The target is a cytosolic fatty-acid binding proteins domain-containing protein.

Target sequence: MTIKLRAHHLLCMLTYIGKGYSVAFTENYDRIIARIAAGEDILIQEGPDDVCQPLLGDSDPHCFRDSVVERDAKAAADVGLLLGKTIQAGDVLTLDGETVARFRGAFGQGTTRTACAGCEWFDLCSTISKADYADTRLQLPSL

Starting minibinder sequence: SLLREIRRVLRAGESHARLFEETYREFQAVTSRRGKRRLRREYLRDLSAAIAEVRREAPGDYRALIEIQAFKHEIKHAN

Folding the sequences together gives this model.
């Protein structure tokens, strides 16, 4: 099976602590995180993804806003620079503990956070990063 | 007030989990739309003040900051 993610969720998942827009949102996100941690492939896509799914029934879904689409482009660019390759819709990624640690290191230095500007969660994600990602749900143990 | 209760928990060096669980239940129990809007505004004000206070007086207390910041977002999005 393949998890569908929009690009900025590659960054948001690094600091996810089980809190979000609703219980339905966090229950879905927890299942997706467990699948990523088990090594399931990630398909990069444009627009609402598997994380967004519980929000699509709302009257004004957050995930269709232009500001969120812009965050995807910025996140793809930042992650692409970190990985030394283009990140775009249709690409498949698999994450391991070393890659997640690289992402978290860059996130903590702010080098991949162009997408985070203006995000309502910015300060929380910054505090979690300073706490060395304690209690985050995405945990891939080193061998 | 919520701010006073947060200050008490901070001084005791305790987790805010119990306080915020109780506060969330009280918020959910309000059935009036107008009363809920007023309480949300009051809580968000108190939570913002608490965050600023911790940043000023104990900027290394990341656990308290995470607890308060996360609860602020829960209240903001709660129905």
């Amino acid at each position: 099976m393949t998890i569908k993610l929009r690009a900025h969720h590659l960054l948001c998942m690094l600091t996810y602590i089980g809190k979000g827009y609703s219980v339905a949102f966090t229950e879905n996100y927890d299942r997706i995180i467990a699948r990523i941690a088990a090594g399931e492939d990630i398909l990069i896509q444009e627009g609402p993804d598997d994380v967004c799914q519980p929000l699509l029934g709302d009257s004004d879904p957050h995930c269709f806003r232009d500001s969120v689409v812009e965050r995807d482009a910025k996140a793809a660019a930042d992650v692409g620079l970190l990985l030394g390759k283009t990140i775009q819709a249709g690409d498949v990624l698999t994450l391991d503990g070393e890659t997640v640690a690289r992402f978290r290191g860059a996130f903590g230095q702010g080098t991949t956070r162009t997408a985070c500007a203006g995000c309502e969660w910015f300060d929380l994600c910054s505090t979690i990063s300073k706490a060395d990602y304690a209690d985050t749900r995405l945990q891939l143990p080193s061998l | 007030s919520l701010l006073r209760e947060i200050r008490r928990v901070l001084r005791a060096g305790e987790s805010h989990a119990r306080l915020f669980e109780e506060t969330y239940r009280e918020f959910q129990a309000v059935t009036s739309r107008r009363g809920k809007r007023r309480l949300r505004r009051e809580y968000l004000r108190d939570l913002s003040a608490a965050i600023a206070e911790v940043r000023r007086e104990a900027p290394g207390d990341y656990r308290a900051l995470i607890e308060i910041q996360a609860f602020k977002h829960e209240i903001k999005h709660a129905n």

All structures and effects on binding described here are computed estimates, and none has been tested experimentally.

The predicted outcome of R63D in the binder is a large loss of target engagement. R63, on the binder's fourth helix, forms a salt bridge with target D135, and with aspartate in its place the model finds no reliable binding arrangement. The substitution both removes the bridge and brings two negative charges together, which probably explains the damage.

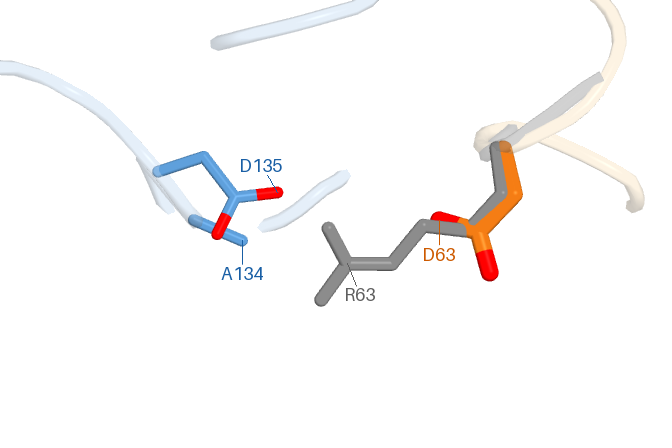
R63D near target A134 and D135, with the variant overlaid on the earlier design's pose, the old side chain in gray, the new one in orange and target residues in blue. In every panel, a dashed line is a polar contact in that particular model; the text counts only contacts that most of the models share.

The I66Q+Q69Y+A70M variant is predicted to bind much more weakly than the parent sequence, which is still the starting design. All three positions lie on helix 4. I66 rests against target T127 and I128, while A70 only grazes K19 and L124. Q69 touches target L124 and hydrogen bonds to T127 and the backbone of D123. The variant has no convincing docked position, and I cannot separate the effect of a more polar residue at 66 from that of added bulk at 69 and 70.

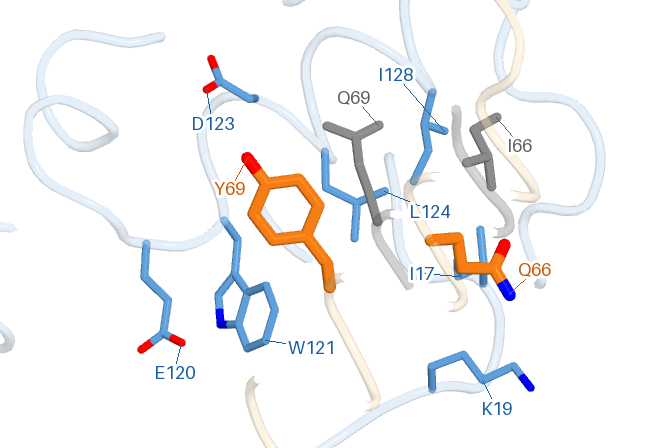
Q69Y and I66Q with target I17, K19, E120, W121, D123, L124 and I128.

Following Q69R+A70H+K76R, the modeled complex shows severely impaired binding. These substitutions replace the hydrogen-bonding glutamine, enlarge its small neighbor and alter the lysine that pairs with target E120. Again the binder cannot be placed with confidence. Arginine preserves the charge at 76, so I suspect crowding at 69 and 70, though this variant does not isolate either.

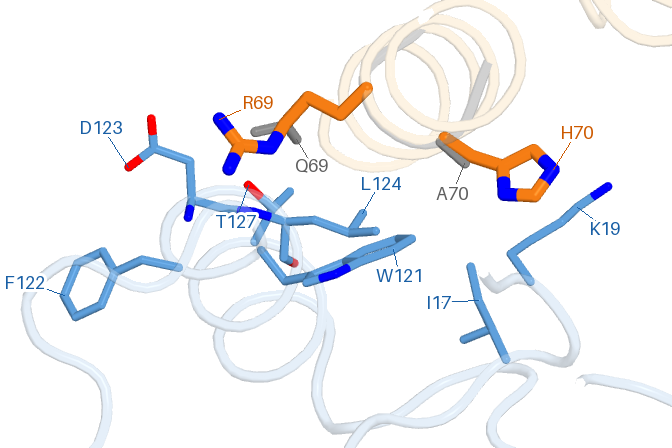
Q69R and A70H overlaid on the earlier design's pose, with target I17, K19, W121, F122, D123, L124 and T127.

E74R probably gives a looser complex than the parent sequence, by the prediction. Binder E74, on helix 4, just brushes target K19, whereas the arginine makes no lasting contact. Little direct contact is lost, but swapping a negative charge for a positive one beside a lysine is a plausible cost.

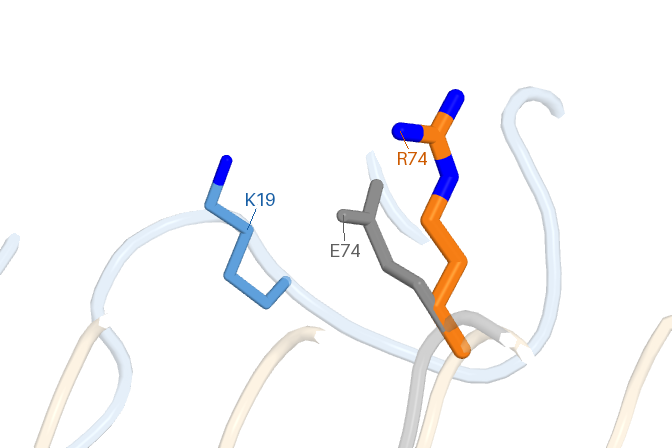
E74R beside target K19.

If R4E+Y24M+Y62L is introduced, the computed verdict is an improvement, and this variant becomes the parent sequence. Positions 4 and 24, on helices 1 and 2, have no persistent contact with the target before or after. On helix 4, L62 covers the same target residues as the tyrosine did, T127, K130 and A131, and binder E74 now settles against K19. Leucine may fit this shallow-looking stretch of helix more neatly, but the distant substitutions could also matter through the binder's fold, so the credit stays with the trio.

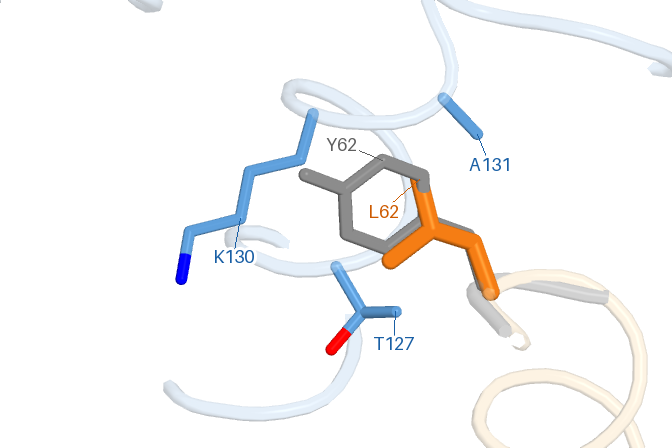
Y62L against target T127, K130 and A131.

For L62A, the expected outcome is a large loss. The leucine lies across target T127, K130 and A131, but alanine hardly reaches T127 and A131 and no longer meets K130. Position 62 seems to need enough side chain to span the gap, which both tyrosine and leucine provide.

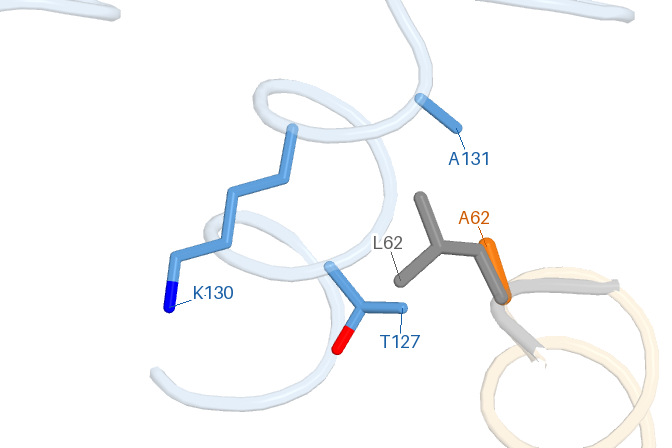
L62A with target T127, K130 and A131.

Set against the parent sequence, R55Q+L62F+A70I binds far more weakly in the model. On helix 3, Q55 gives up the arginine's salt bridge to target D123. F62 keeps the leucine's partners, and I70 extends the alanine's contact with target L124 to I17 and K19. Binder I66 also picks up L124, but H73 loses its hydrogen bond to the backbone of target E120, and E74 loses both its packing and a salt bridge with K19. The extra bulk may shift helix 4, trading polar contacts for nonpolar ones, although no single substitution can be blamed.

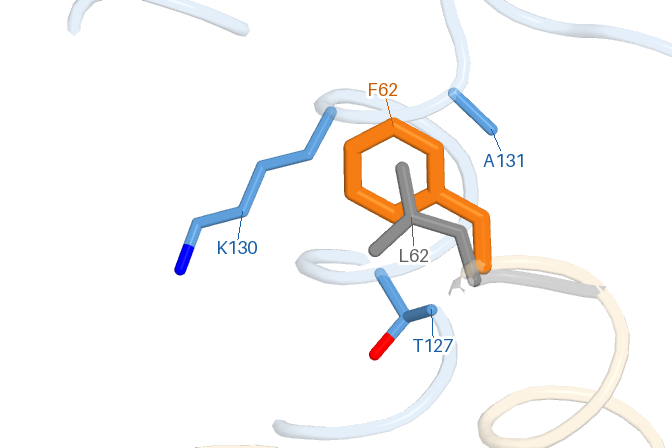
L62F with target T127, K130 and A131.

With K76Y, the complex shows impaired binding in the prediction. K76, near the end of helix 4, forms a salt bridge with E120 in a target loop, and the tyrosine finds no stable partner. A neutral ring is presumably a poor replacement for a flexible, positively charged side chain that can reach the carboxylate.

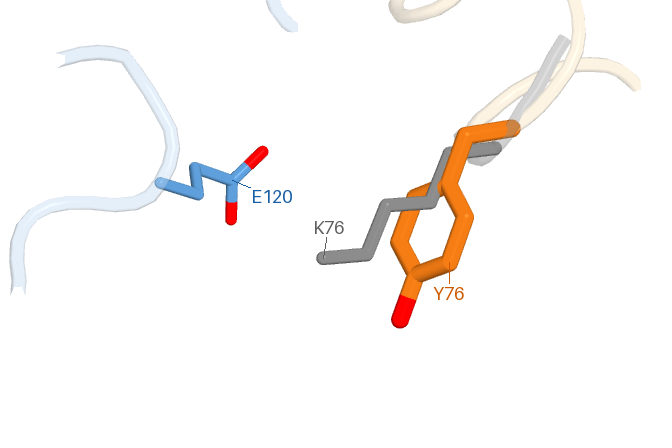
K76Y beside target E120.

L62Q+Q69D+A70I is modeled as much looser than the parent sequence, with no dependable bound arrangement. The variant puts a polar amide where leucine covers target T127, K130 and A131, and enlarges the alanine next to L124. It also replaces Q69 with a shorter, acidic residue near target D123. Any of these could hurt, and charge repulsion is only one candidate.

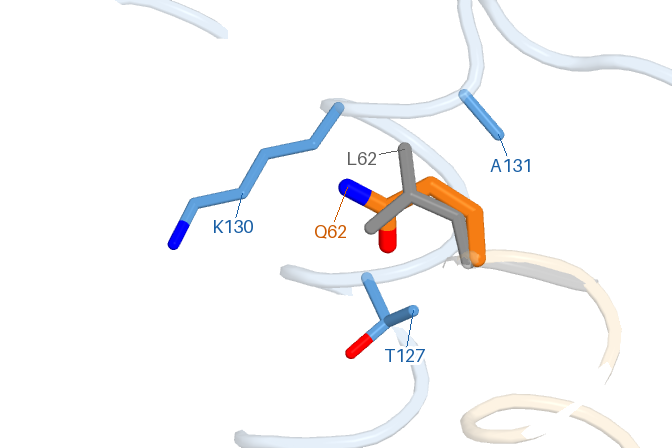
L62Q with target T127, K130 and A131.

If Q69N is introduced alone, the predicted verdict is impairment. Asparagine still touches target L124, but the hydrogen bonds to T127 and the D123 backbone are both gone, and binder L65 comes away from T127. The amide is the same and the side chain is just one methylene shorter, so I read this as a matter of reach.

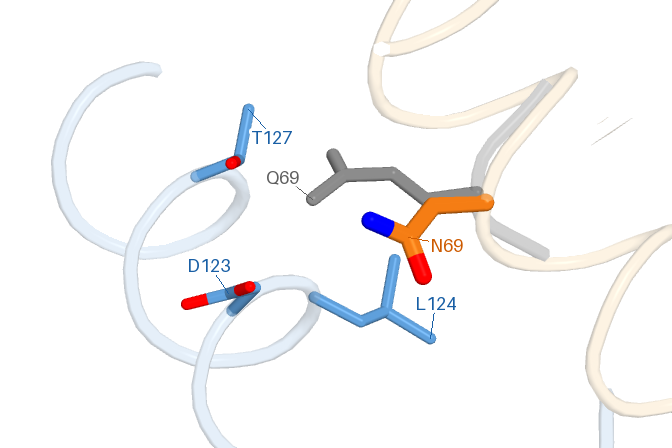
Q69N with target D123, L124 and T127.

The computed effect of I66E on engagement is a heavy loss. The isoleucine sits on T127 and I128 of the target helix, and with glutamate there the model no longer settles on a complex. Burying a carboxylate against this largely nonpolar surface would strip it of water with little compensation, which likely accounts for the result.

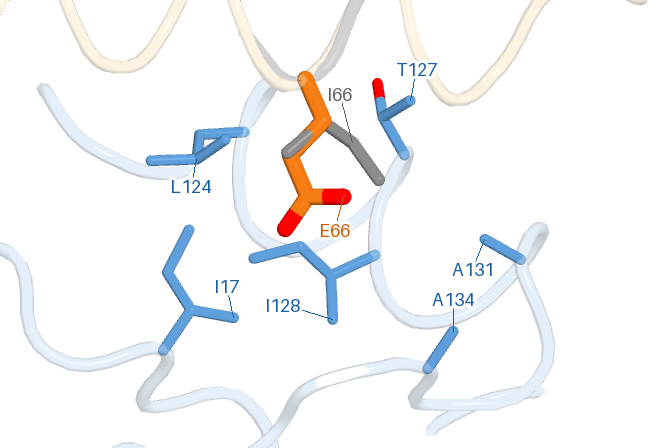
I66E overlaid on the earlier design's pose, with target I17, L124, T127, I128, A131 and A134.

The H77I variant should bind more weakly than the parent sequence, according to the model. H77, at the far end of helix 4, lies against target Y21 and hydrogen bonds to E120. Isoleucine keeps the Y21 contact but cannot make the hydrogen bond, and binder H73 loses its own bond to the E120 backbone. The histidine appears useful because it offers both a packing surface and a polar group.

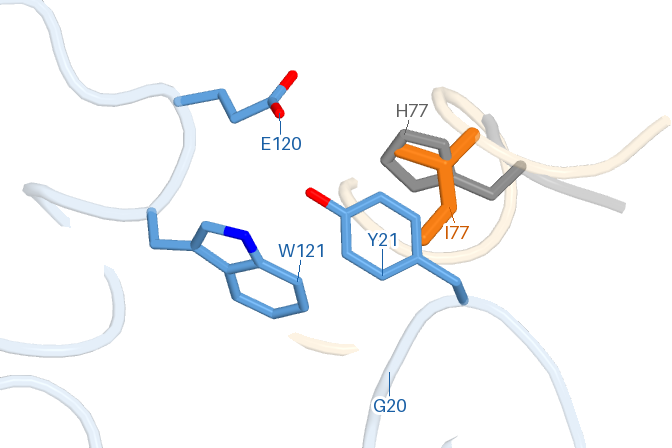
H77I with target G20, Y21, E120 and W121.

Following L65Y, predicted binding is greatly impaired. Binder L65, on helix 4, leans on target T127, and the tyrosine variant yields no trustworthy docking. The ring may be too large or rigid for a spot where L62, I66 and Q69 already gather around the same threonine.

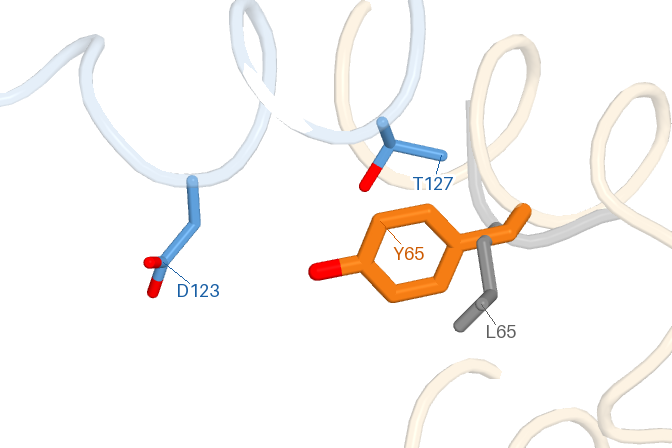
L65Y with target D123 and T127.

L65H is also expected to be much looser than the parent sequence. The histidine still touches target T127, so the contacts alone do not explain the drop. Taken with the tyrosine result, it suggests that position 65 prefers an aliphatic side chain to a flat ring bearing polar atoms.

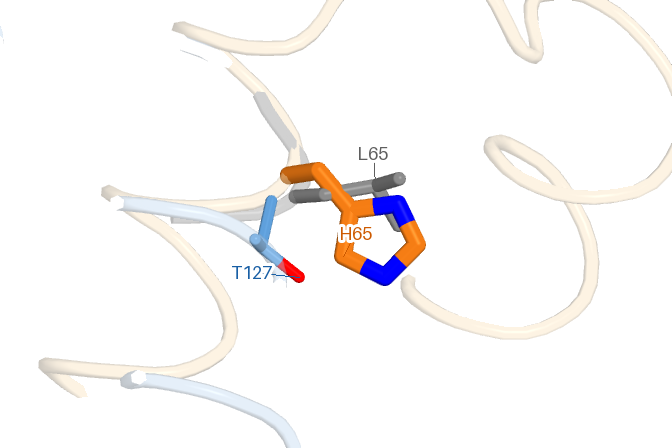
L65H against target T127.

If L62A+Q69F+E74I is introduced, the model's verdict is severe impairment, and the binder's placement becomes uncertain. The variant shortens the side chain covering target T127, K130 and A131, removes the hydrogen-bonding amide at 69, and takes away the acid paired with target K19. L62A is already very costly alone, so this says little about the other two substitutions.

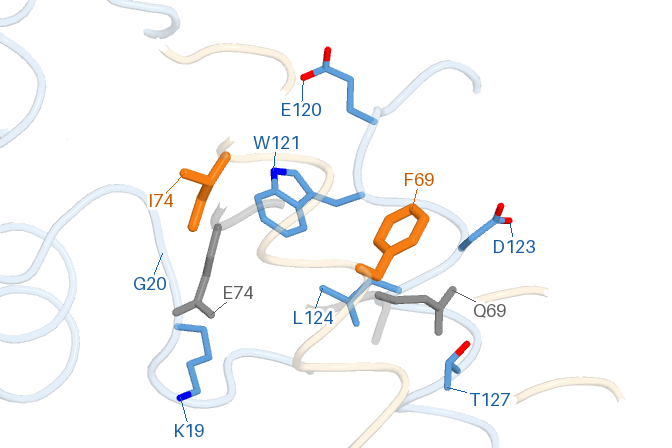
Q69F and E74I with target K19, G20, E120, W121, D123, L124 and T127.

The predicted outcome of H73L is improved engagement, and it is carried into the parent sequence alongside R4E+Y24M+Y62L. H73, on helix 4, lies against target E120 and W121 and hydrogen bonds to the E120 backbone. Leucine gives up that bond, keeps both packing partners and adds L124, while binder Q69 gains packing against D123. I infer that filling the nonpolar surface of W121 and L124 is worth more here than the histidine's hydrogen bond.

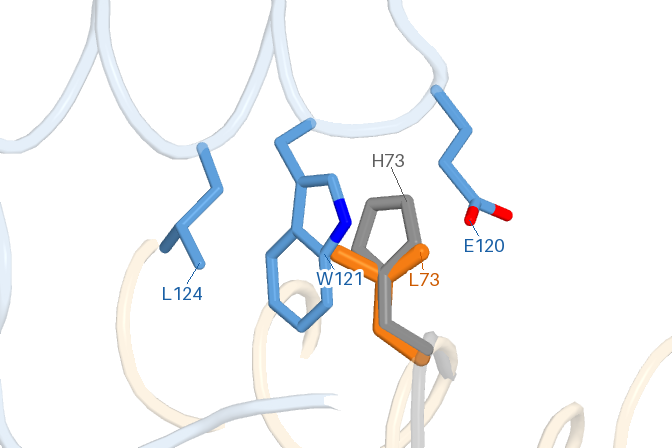
H73L with target E120, W121 and L124.

Compared with this new parent sequence, the A70E variant is predicted to bind more weakly. Alanine and glutamate both contact target K19 and L124, so the contacts offer no clear explanation. No salt bridge to K19 appears, and the acid may simply pay the price of sitting beside a leucine without gaining a charged partner.

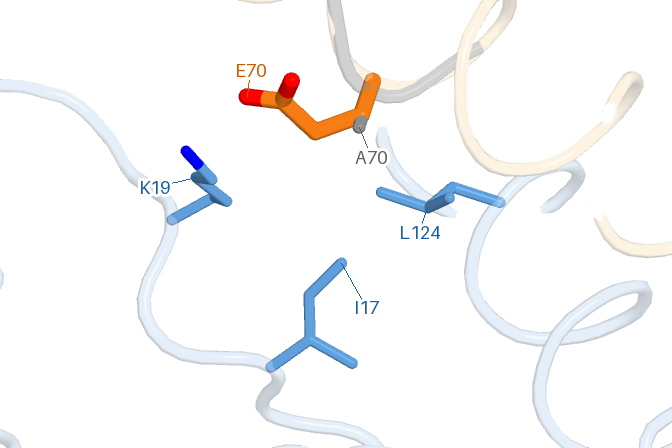
A70E with target I17, K19 and L124.

Following R55N, the modeled complex shows essentially unchanged binding, and the parent sequence keeps its arginine. The salt bridge from helix 3 to target D123 disappears, and asparagine makes no regular contact in its place. That bridge apparently contributes little, perhaps because it is exposed to water. This also makes R55Q a less likely cause of the earlier loss with R55Q+L62F+A70I.

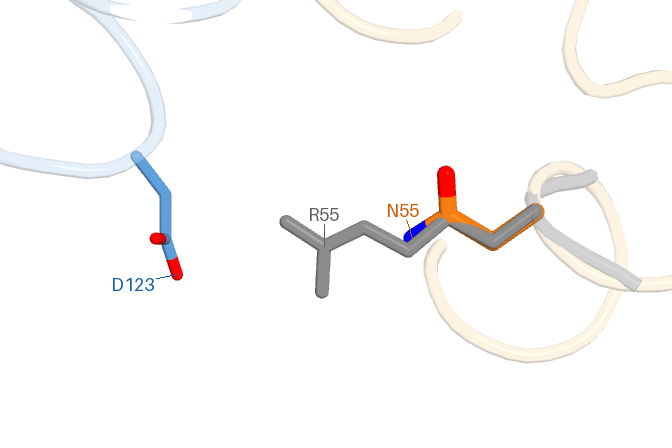
R55N near target D123.

L62I comes out far looser than the parent sequence in the prediction. Isoleucine retains only target A131, losing T127 and K130. Binder L65 also loses T127, and Q69 no longer packs against D123. The two side chains have the same volume, but isoleucine branches next to the backbone, which probably limits its reach and disturbs the seating of its neighbors.

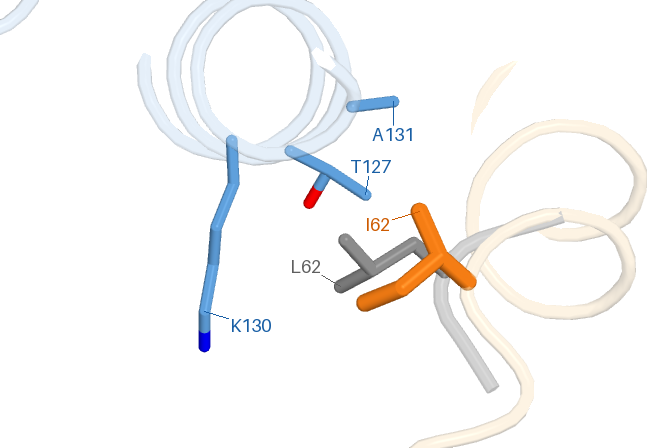
L62I with target T127, K130 and A131.

The best design overall is the starting sequence with R4E+Y24M+Y62L+H73L. It is predicted to bind far better than the start, with a confidently modeled interface.

Final sequence: SLLEEIRRVLRAGESHARLFEETMREFQAVTSRRGKRRLRREYLRDLSAAIAEVRREAPGDLRALIEIQAFKLEIKHAN

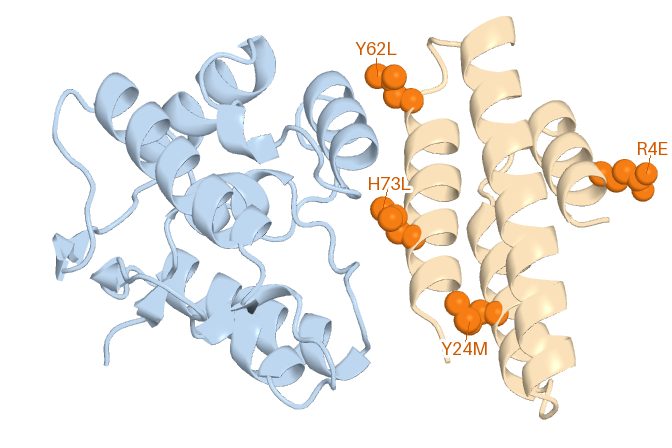
The whole final complex, with the target in pale blue, the binder in pale orange and the side chains that differ from the start as orange spheres.

For this target, the predictions favor a binder that lays helix 4 along the target helix from W121 to A131, with aliphatic side chains at 62, 65, 66 and 73. Leucine suits position 62, where it spans target T127, K130 and A131, while alanine and isoleucine fall short. Position 65 favors leucine over tyrosine or histidine against T127. Position 66 favors isoleucine over an acid against L124, T127 and I128, and position 73 favors leucine over histidine against E120, W121 and L124.

Among the polar positions, the models favor glutamine at 69, long enough to hydrogen bond to target T127. They also favor lysine at 76 to pair with E120, and histidine at 77 to meet both Y21 and E120. Position 70 does best as alanine among the residues tried, though only glutamate is tested there alone. The R55 salt bridge to target D123 looks dispensable. The changes to avoid are an acid at 63 near target D135, a positive charge at 74 near K19, and substitutions that shorten or add charge to the side chains gathered around T127.